# Reading an acidic helix: an antibody against sirohydrochlorin ferrochelatase

An isoleucine sits on a helix with glutamates on either side of it, a greasy spot in charged surroundings. Any binder landing here must satisfy both characters at once. The target is sirohydrochlorin ferrochelatase from Gammaproteobacteria, perhaps one domain of it, an enzyme that inserts iron during siroheme synthesis. The binder is an antibody Fv, a VH paired with a VL.

Every structure and every verdict on binding below is computed; none has been measured.

Target sequence: MKSLLLVAHGSRRAESNIEIATLAARLADKASGEYDIVEHAFLELADPLIPDGIERCIAKGATSVQVIPYFLARGTHVADDIPEQVAIKQAEYPDMDIRITRYLGTSDEMVDVLLTLAR

Starting design: VH: EVQLVESGGGLVQPGGSLRLSCAASGFPPSVPGYHWVRQAPGKGLEWVASINTNSGSTSYADSVKGRFTISADTSKNTAYLQMNSLRAEDTAVYYCARGVSRVLLYWGQGTLVTVSS VL: DIQMTQSPSSLSASVGDRVTITCRASQSISRRLAWYQQKPGKAPKLLIYSALSRFSGVPSRFSGSRSGTDFTLTISSLQPEDFATYYCQQTDSYPVTFGQGTKVEIK

Backbone model:
């Protein structure tokens, strides 16, 4: 089974974290038929943390996990922190296919999205 | 199943040399770190040296720089610690550990090095 | 170099007690901290990495927390097998440094 893990920074503001969970649910609906499992996780400040999010995918029967960084720019979180946590989880499950996609901000559609918002 | 086995410890006189080995098995390529950490009798943990087998980068504690050399042979899944000019204060159990980003995920059983006249 | 100051150096506790061990970094290390357990005559074992995350196989009674440069390991209900020495380690940079250790003994 294929899984997606939507990863955001996390916030002390609960409403922000609910927005991410809601986005993951919408992603699950849209991805139906391609991905069997869609979860979300946070780097810090909210549960689940990234390693726990990966564990949830595995527990539901995932044979692969794609981690999608919900970040607009390449900062230390995208460059260092997310890869570190994924690498540690990969070491715990050496046969698991765990990959990190390009972060949201590198999407080829980003300019079109911004123009749509401006209209 | 991951496994780490240290060997090469023993009794040596001050000024002498020893070579420690750390044989690893079952580790994926995503675990690039080999680390040596020592513990003197009744004391805490002291980091000694590290090598990243992907980059070849090495790092040493100030107390061992110039005397100890860490190396790895990836074809044999083995790391080494060459210890020269040994001193009494080098007496310790030497642990090999494997890790990612300086997190020491798995540890061997340790090998005792005693430096005494 | 980053100094890790661990406290207390030892404590006595009974089975079922809540135990808290603290570790302070001499500078910001973000969440780059690990906790290890070591029993007499045995190698250390990783408990917690990235300040908060339990390693595989670690019981849920172990948890980590962070406030700035202050880090805490908590054992919510001490079990007989938890009597050991605990070490913190910063994972931020070389040279790698450990706290001095906290020995948890039976009361």
């Amino acid at each position: 089974m294929k899984s997606l893990l939507l990863v955001a920074h996390g916030s002390r503001r609960a409403e922000s974290n609910i927005e991410i969970a809601t986005l993951a649910a919408r992603l699950a609906d849209k991805a139906s038929g391609e991905y069997d499992i869609v979860e979300h996780a946070f780097l810090e400040l909210a549960d689940p943390l990234i390693p726990d999010g990966i564990e949830r995918c595995i527990a539901k029967g995932a044979t692969s996990v794609q981690v999608i960084p919900y970040f607009l720019a390449r900062g230390t979180h995208v460059a260092d922190d997310i890869p570190e946590q994924v690498a540690i989880k990969q070491a715990e499950y050496p046969d698991m296919d765990i990959r990190i996609t390009r972060y949201l901000g590198t999407s080829d559609e980003m300019v079109d999205v911004l123009l749509t918002l401006a209209r | 199943e991951v496994q780490l086995v240290e060997s090469g410890g023993g009794l040596v006189q001050p000024g002498g040399s020893l070579r420690l080995s750390c044989a690893a098995s079952g580790f994926p390529p995503s675990v690039p770190g080999y680390h040596w950490v020592r513990q003197a009798p009744g004391k805490g943990l002291e980091w000694v040296a590290s090598i990243n087998t992907n980059s070849g980068s090495t790092s040493y504690a100030d107390s061992v720089k110039g005397r100890f050399t860490i190396s790895a042979d990836t074809s044999k899944n083995t790391a080494y610690l060459q210890m020269n000019s040994l001193r009494a204060e080098d007496t310790a159990v030497y642990y090999c550990a494997r890790g990612v980003s300086r997190v020491l995920l798995y540890w061997g059983q340790g090998t005792l090095v005693t430096v005494s006249s | 170099d980053i100094q890790m100051t661990q406290s207390p150096s030892s404590l006595s506790a009974s089975v079922g007690d809540r135990v808290t061990i603290t570790c302070r970094a001499s500078q910001s290390i973000s969440r780059r901290l690990a906790w290890y357990q070591q029993k007499p005559g045995k190698a250390p074992k990783l408990l917690i990495y990235s300040a908060l995350s339990r390693f595989s196989g670690v019981p849920s009674r172990f948890s980590g927390s962070r406030s700035g440069t202050d880090f805490t390991l908590t054992i919510s209900s001490l079990q007989p097998e938890d009597f050991a020495t605990y070490y913190c380690q910063q994972t931020d940079s070389y040279p790698v440094t450990f706290g001095q250790g906290t020995k948890v003994e039976i009361k």

Residues are numbered sequentially along each chain. The isoleucine is target I88, flanked by E84 and E92. In the starting model, VH V100 and V103 and VL Y49 rest against it. VL R32 forms salt bridges with target D81 and E84, and VL R66 with target E44. Each round compares a variant with the working design, the best so far.

## VL R31N

R31, in CDR-L1, lies against target L43. Asparagine is shorter and uncharged. Does losing the arginine matter?

Hardly: the variant is about equally likely to bind, by the model, and the working design stays as it is. N31 only grazes L43 and E44. Elsewhere VL S30 gains a hydrogen bond to E44, while R32 loses its salt bridge with E84. Such small gains and losses may roughly cancel.

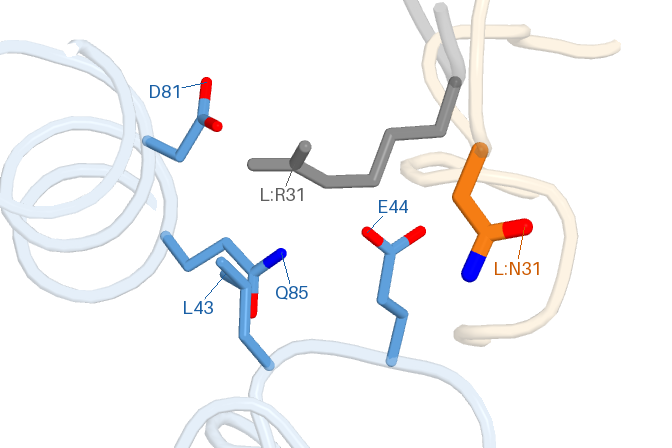
VL R31N near target L43, E44, D81 and Q85, with the old side chain in gray, the new one in orange and the target's residues in blue. Dashes in these pictures mark polar contacts in a single prediction; the text counts only contacts that most of the models share.

## VH P28N

P28, in CDR-H1, rests on target P94, at the edge of the site. What happens when this rigid, greasy residue becomes a polar asparagine?

The substitution is predicted to strengthen binding, and the working design now carries N28. Yet N28 makes only slight contact with A91 and P94, so the contacts don't explain the gain. Asparagine's polarity may simply suit this exposed edge better.

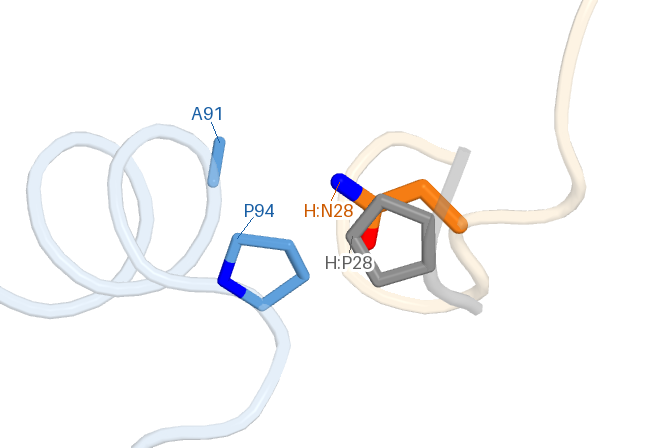
VH P28N beside target A91 and P94.

## VH P32N with VL S30F/V96I

None of the three old residues, VH P32 in CDR-H1, VL S30 in CDR-L1 and VL V96 in CDR-L3, has a steady target contact. Can changing such quiet positions help?

By the model, this variant is more likely to bind, and all three substitutions are carried forward. F30 now lies against target L43, E44, H77 and D81, while N32 and I96 still touch nothing steadily. The large aromatic ring probably contributes by covering surface that serine left bare, but the three changes came together, so none can claim the credit.

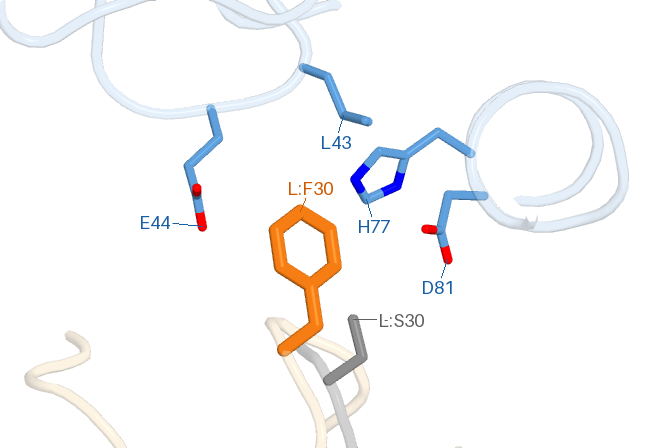
VL S30F among target L43, E44, H77 and D81.

## VH N28Q with VL F30I/F55Y

In the working design, the N28 side chain hydrogen-bonds to the backbone of target Q90 and rests on P94. F30 covers L43, E44, H77 and D81; F55, in CDR-L2, sits against I88 and E92. Each replacement resembles the original. Is resemblance enough?

Binding is predicted to weaken greatly, so the working design is unchanged. Q28 keeps P94 but not the hydrogen bond, I30 merely brushes T76, H77 and D81, and Y55 keeps both its neighbors. The smaller side chain at 30 may leave surface uncovered, though the shares of blame can't be separated.

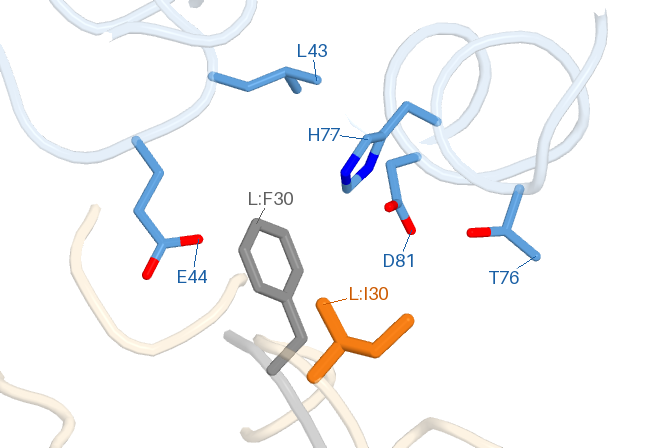
VL F30I near target L43, E44, T76, H77 and D81.

## VL F55L

Now F55 changes alone, from an aromatic ring touching I88 and E92 to a smaller greasy side chain. Would leucine do the same job?

The model makes this variant far less likely to bind, and F55 stays. L55 still meets E92 but no longer I88, and the VH S30 side chain loses its hydrogen bond to the backbone of A87. With only one substitution made, the loss belongs to it; leucine is probably too small to fill the ring's place.

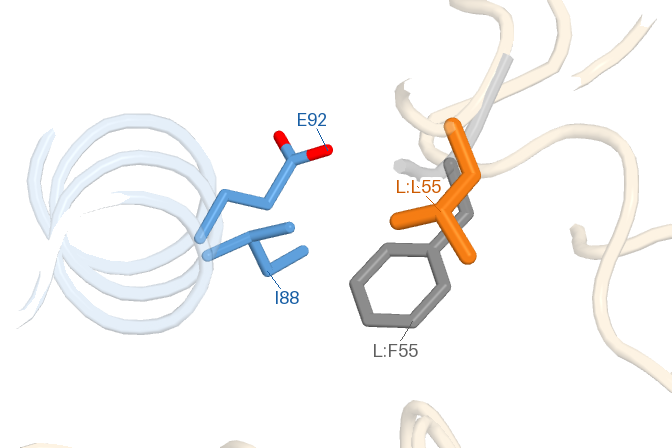
VL F55L beside target I88 and E92.

## VL F30V/R32N

F30 spans L43, E44, H77 and D81, and its CDR-L1 neighbor R32 holds a salt bridge with D81. Valine is smaller, and asparagine has no charge. How much can this corner give up?

Too much goes, it seems: the pair is far less likely to bind, by the model, and is not kept. No reliable placement emerges for the variant, so its contacts can't be read. Losing the positive charge opposite D81 is one plausible cause, but the loss of the ring is tangled up with it.

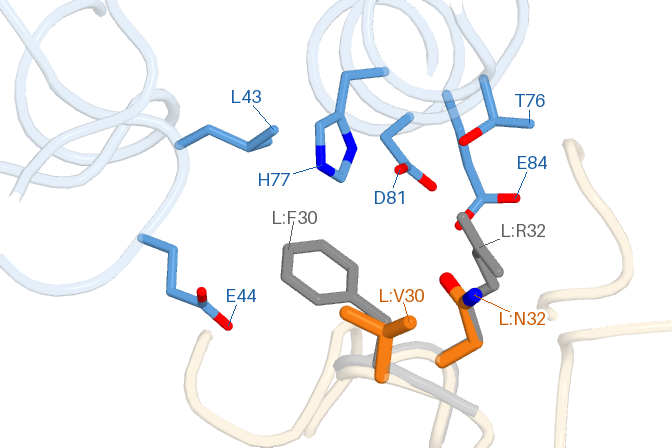
VL F30V/R32N laid onto the earlier design's pose, with target L43, E44, T76, H77, D81 and E84.

## VL R32Y/F55K

Here R32 again loses its charge, this time to an aromatic tyrosine, while F55, the ring against I88 and E92, becomes a lysine. Could a ring at 32 and a charge at 55 trade roles?

Predicted binding falls sharply, and the working design holds. Again the model finds no dependable pose. Lysine could in principle pair with E92, but it is a poor match for greasy I88, which may outweigh that; the two changes remain unseparated.

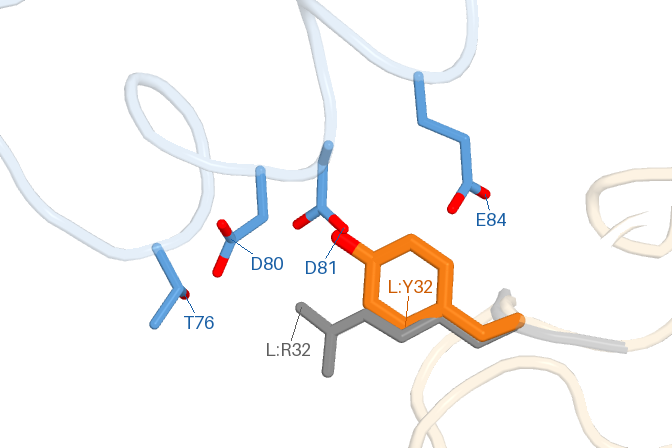
VL R32Y laid onto the earlier design's pose, with target T76, D80, D81 and E84.

## VL R31N/R54L/Y94T

The R31 side chain now hydrogen-bonds to the backbone of L43. R54 in CDR-L2 and Y94 in CDR-L3 have no steady target contact. R31N made little difference alone; what about in this company?

This trio is far less likely to bind, by the model, and is set aside. N31 and L54 graze Q85 and E92, T94 touches nothing steadily, and R32 even gains a salt bridge with E84. However, VH S30 loses its contacts with A87. The direct contacts don't account for so large a drop, and no single change can be blamed.

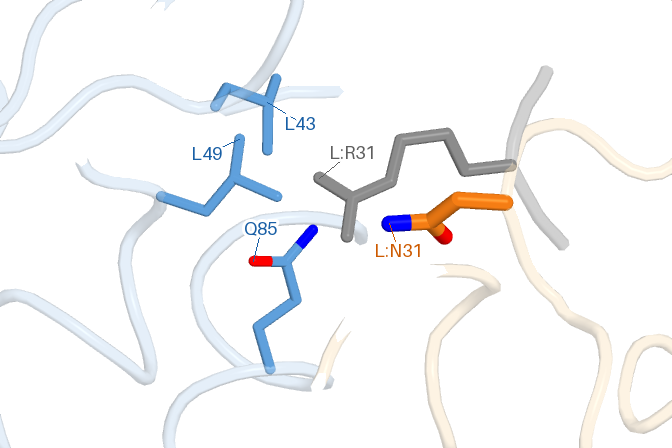
VL R31N near target L43, L49 and Q85.

## VL Y49H/S56A

Y49, a framework residue, lies across P51 and I88. S56, in CDR-L2, touches E92 and hydrogen-bonds to it through its own backbone. Is a smaller ring at 49 acceptable, and does the serine side chain matter?

The pair is predicted to weaken binding, though not drastically, and is dropped. H49 keeps I88 but loses P51; A56 still touches E92 without the hydrogen bond. A smaller, more polar ring may cover this greasy patch less well, but either substitution could be responsible.

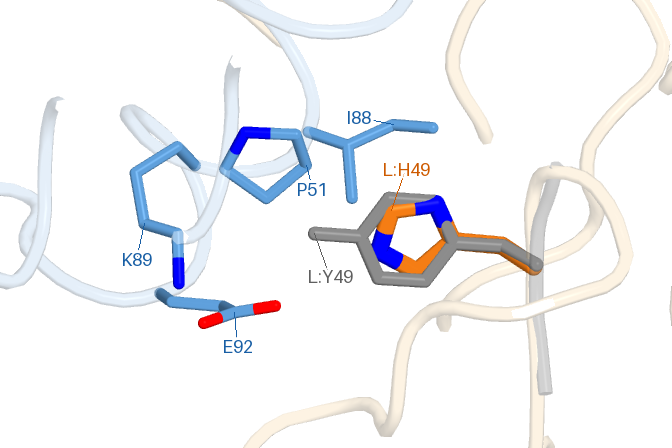
VL Y49H near target P51, I88, K89 and E92.

## VH V31F with VL F30M

V31, in CDR-H1, lightly touches A91, while F30 fills its usual place by L43, E44, H77 and D81. One position gains a ring as the other loses one. Does the exchange balance?

By the model it does not: binding becomes far less likely, and both old residues remain. F31 does settle against A91, but M30 only skims H77, and VH S30 loses its hydrogen bond to A87. Flexible methionine is probably a weak stand-in for the flat ring, though F31 may share the blame.

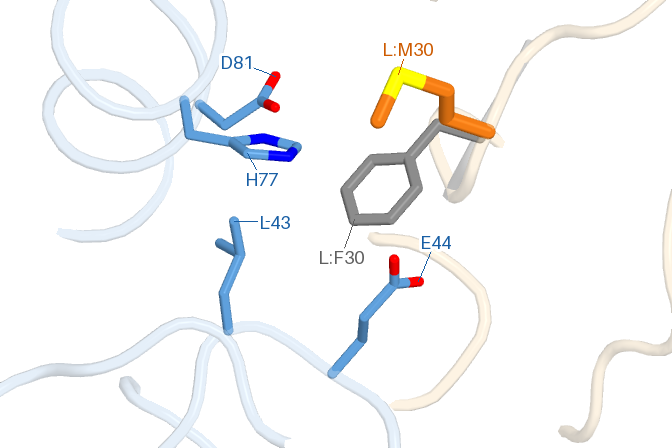
VL F30M near target L43, E44, H77 and D81.

## VH S30D/Y106P with VL S53K

The VH S30 side chain hydrogen-bonds to the backbone of A87 and lies against A87 and Q90. VH Y106 in CDR-H3 and VL S53 in CDR-L2 make only light contact, with A91 and P51. What does a negative charge do at VH 30?

The triple variant is far less likely to bind, by the model, and goes no further. Its pose can't be trusted, so no new contacts can be described. Aspartate may be repelled by the helix's glutamates, but proline and lysine arrived with it.

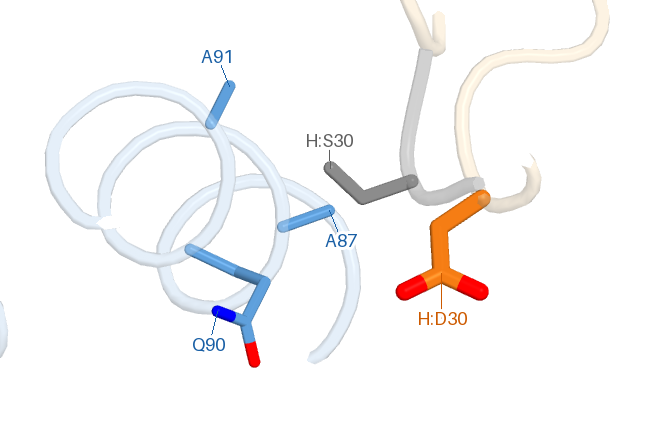
VH S30D laid onto the earlier design's pose, with target A87, Q90 and A91.

## VH V31I with VL R31L/S50V

VH V31 brushes A91, the VL R31 side chain hydrogen-bonds to the backbone of L43, and VL S50, in CDR-L2, lightly touches E84 and Q85. All three become greasy. Is more grease welcome?

Binding is predicted to weaken, and the working design stands. V50 gains a firmer hold on Q85, but I31 and L31 make only light contacts, and the hydrogen bonds from VL R31 and VH S30 disappear. Greasy side chains cannot replace those polar links, which may be the cost, whichever substitution matters most.

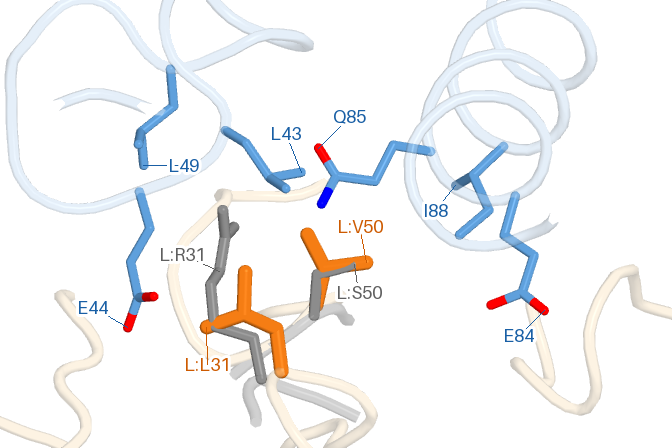
VL R31L/S50V near target L43, E44, L49, E84, Q85 and I88.

## VL R31N/D92S

R31N returns, joined by a change at D92, a CDR-L3 residue with no steady target contact. One positive and one negative charge leave the binder. Where does that lead?

This time the variant is more likely to bind, by the model, and becomes the working design. N31 lightly touches L43 and E44, and S92 still has no steady contact. The contacts don't explain the gain; removing a negative charge from a binder that faces an acidic surface may help, but the pair was not split.

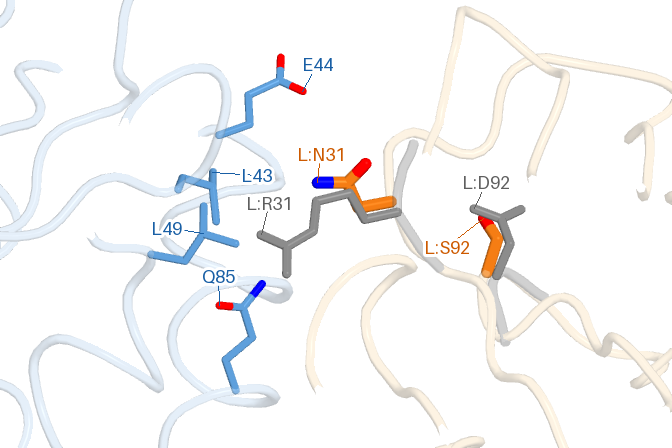
VL R31N/D92S with target L43, E44, L49 and Q85.

## VL N31R/S50G/S56A

Arginine comes back at 31, where N31 only grazes L43 and E44. S50, now against Q85, becomes glycine, and S56, on E92, becomes alanine. Can a restored charge pay for two trimmed side chains?

The model says no: this variant is less likely to bind, and N31, S50 and S56 stay. R31 finds salt bridges with D47 and D52, A56 keeps its backbone hydrogen bond to E92, and G50 touches nothing steadily. The whole pose shifts, costing VH S30 its hydrogen bonds to the helix backbone. New charge pairs evidently don't guarantee a better prediction.

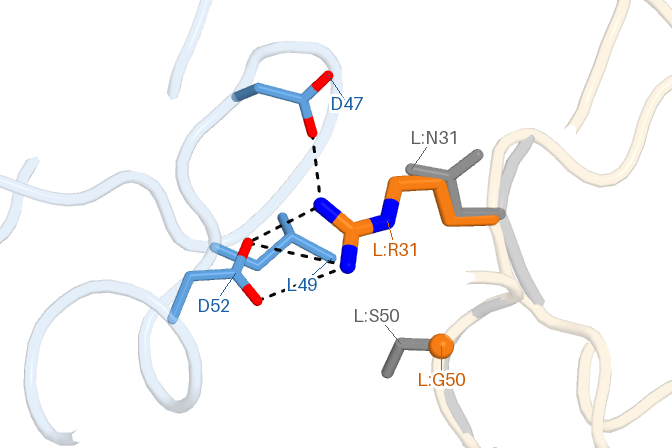
VL N31R/S50G, with the old binder laid onto the new pose, near target D47, L49 and D52.

## VH V100Y with VL R32E/S50H

V100, in CDR-H3, nestles against E84, A87 and I88. R32 hydrogen-bonds to T76 and pairs with D81, and S50 rests on Q85. What follows from a bulky ring, a reversed charge and a histidine?

Predicted binding drops steeply, and the working design survives. No credible pose appears. Glutamate facing D81 should repel where arginine attracted, a likely contributor, though the other two changes can't be cleared.

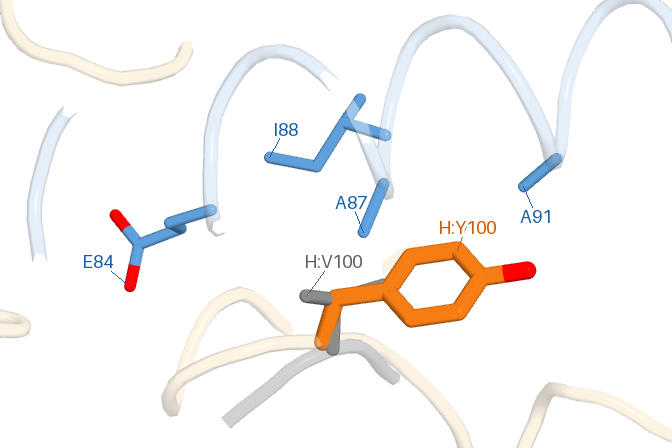
VH V100Y laid onto the earlier design's pose, with target E84, A87, I88 and A91.

## The design that remains

The overall best is the variant from the R31N/D92S round. It differs from the start by VH P28N/P32N and VL S30F/R31N/D92S/V96I, and is far more likely to bind, by the model.

Final design: VH: EVQLVESGGGLVQPGGSLRLSCAASGFNPSVNGYHWVRQAPGKGLEWVASINTNSGSTSYADSVKGRFTISADTSKNTAYLQMNSLRAEDTAVYYCARGVSRVLLYWGQGTLVTVSS VL: DIQMTQSPSSLSASVGDRVTITCRASQSIFNRLAWYQQKPGKAPKLLIYSALSRFSGVPSRFSGSRSGTDFTLTISSLQPEDFATYYCQQTSSYPITFGQGTKVEIK

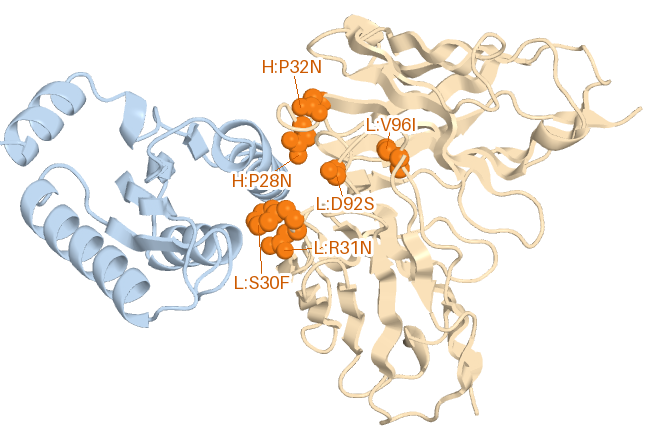
The whole final complex, target in pale blue and binder in pale orange, with the side chains that differ from the start as orange spheres.

## What this target wants from a binder

The predictions favor a greasy center with polar and positive surroundings. Around I88, compact VH V100 and V103 and aromatic VL Y49 and F55 do the covering. The case for F55 is clearest, since leucine alone costs a great deal. At VL 30 a phenylalanine looks best: isoleucine, valine and methionine all appear in much weaker variants, though never alone.

Beside D81, VL 32 favors arginine; asparagine, tyrosine and glutamate all accompany steep losses, again with other changes. VL R66, never varied, pairs with E44. VH S30 favors a small polar side chain that can reach the helix backbone, and VH 28 favors asparagine over proline, a gain seen in isolation. VL S50 and S56 are best left alone, on evidence that is only shared.

VL 31 is more forgiving: asparagine is neutral alone, and its fortunes otherwise follow its partners. What the predictions advise against is shrinking the rings, removing the positive charge facing D81, or adding negative charge near this acidic surface.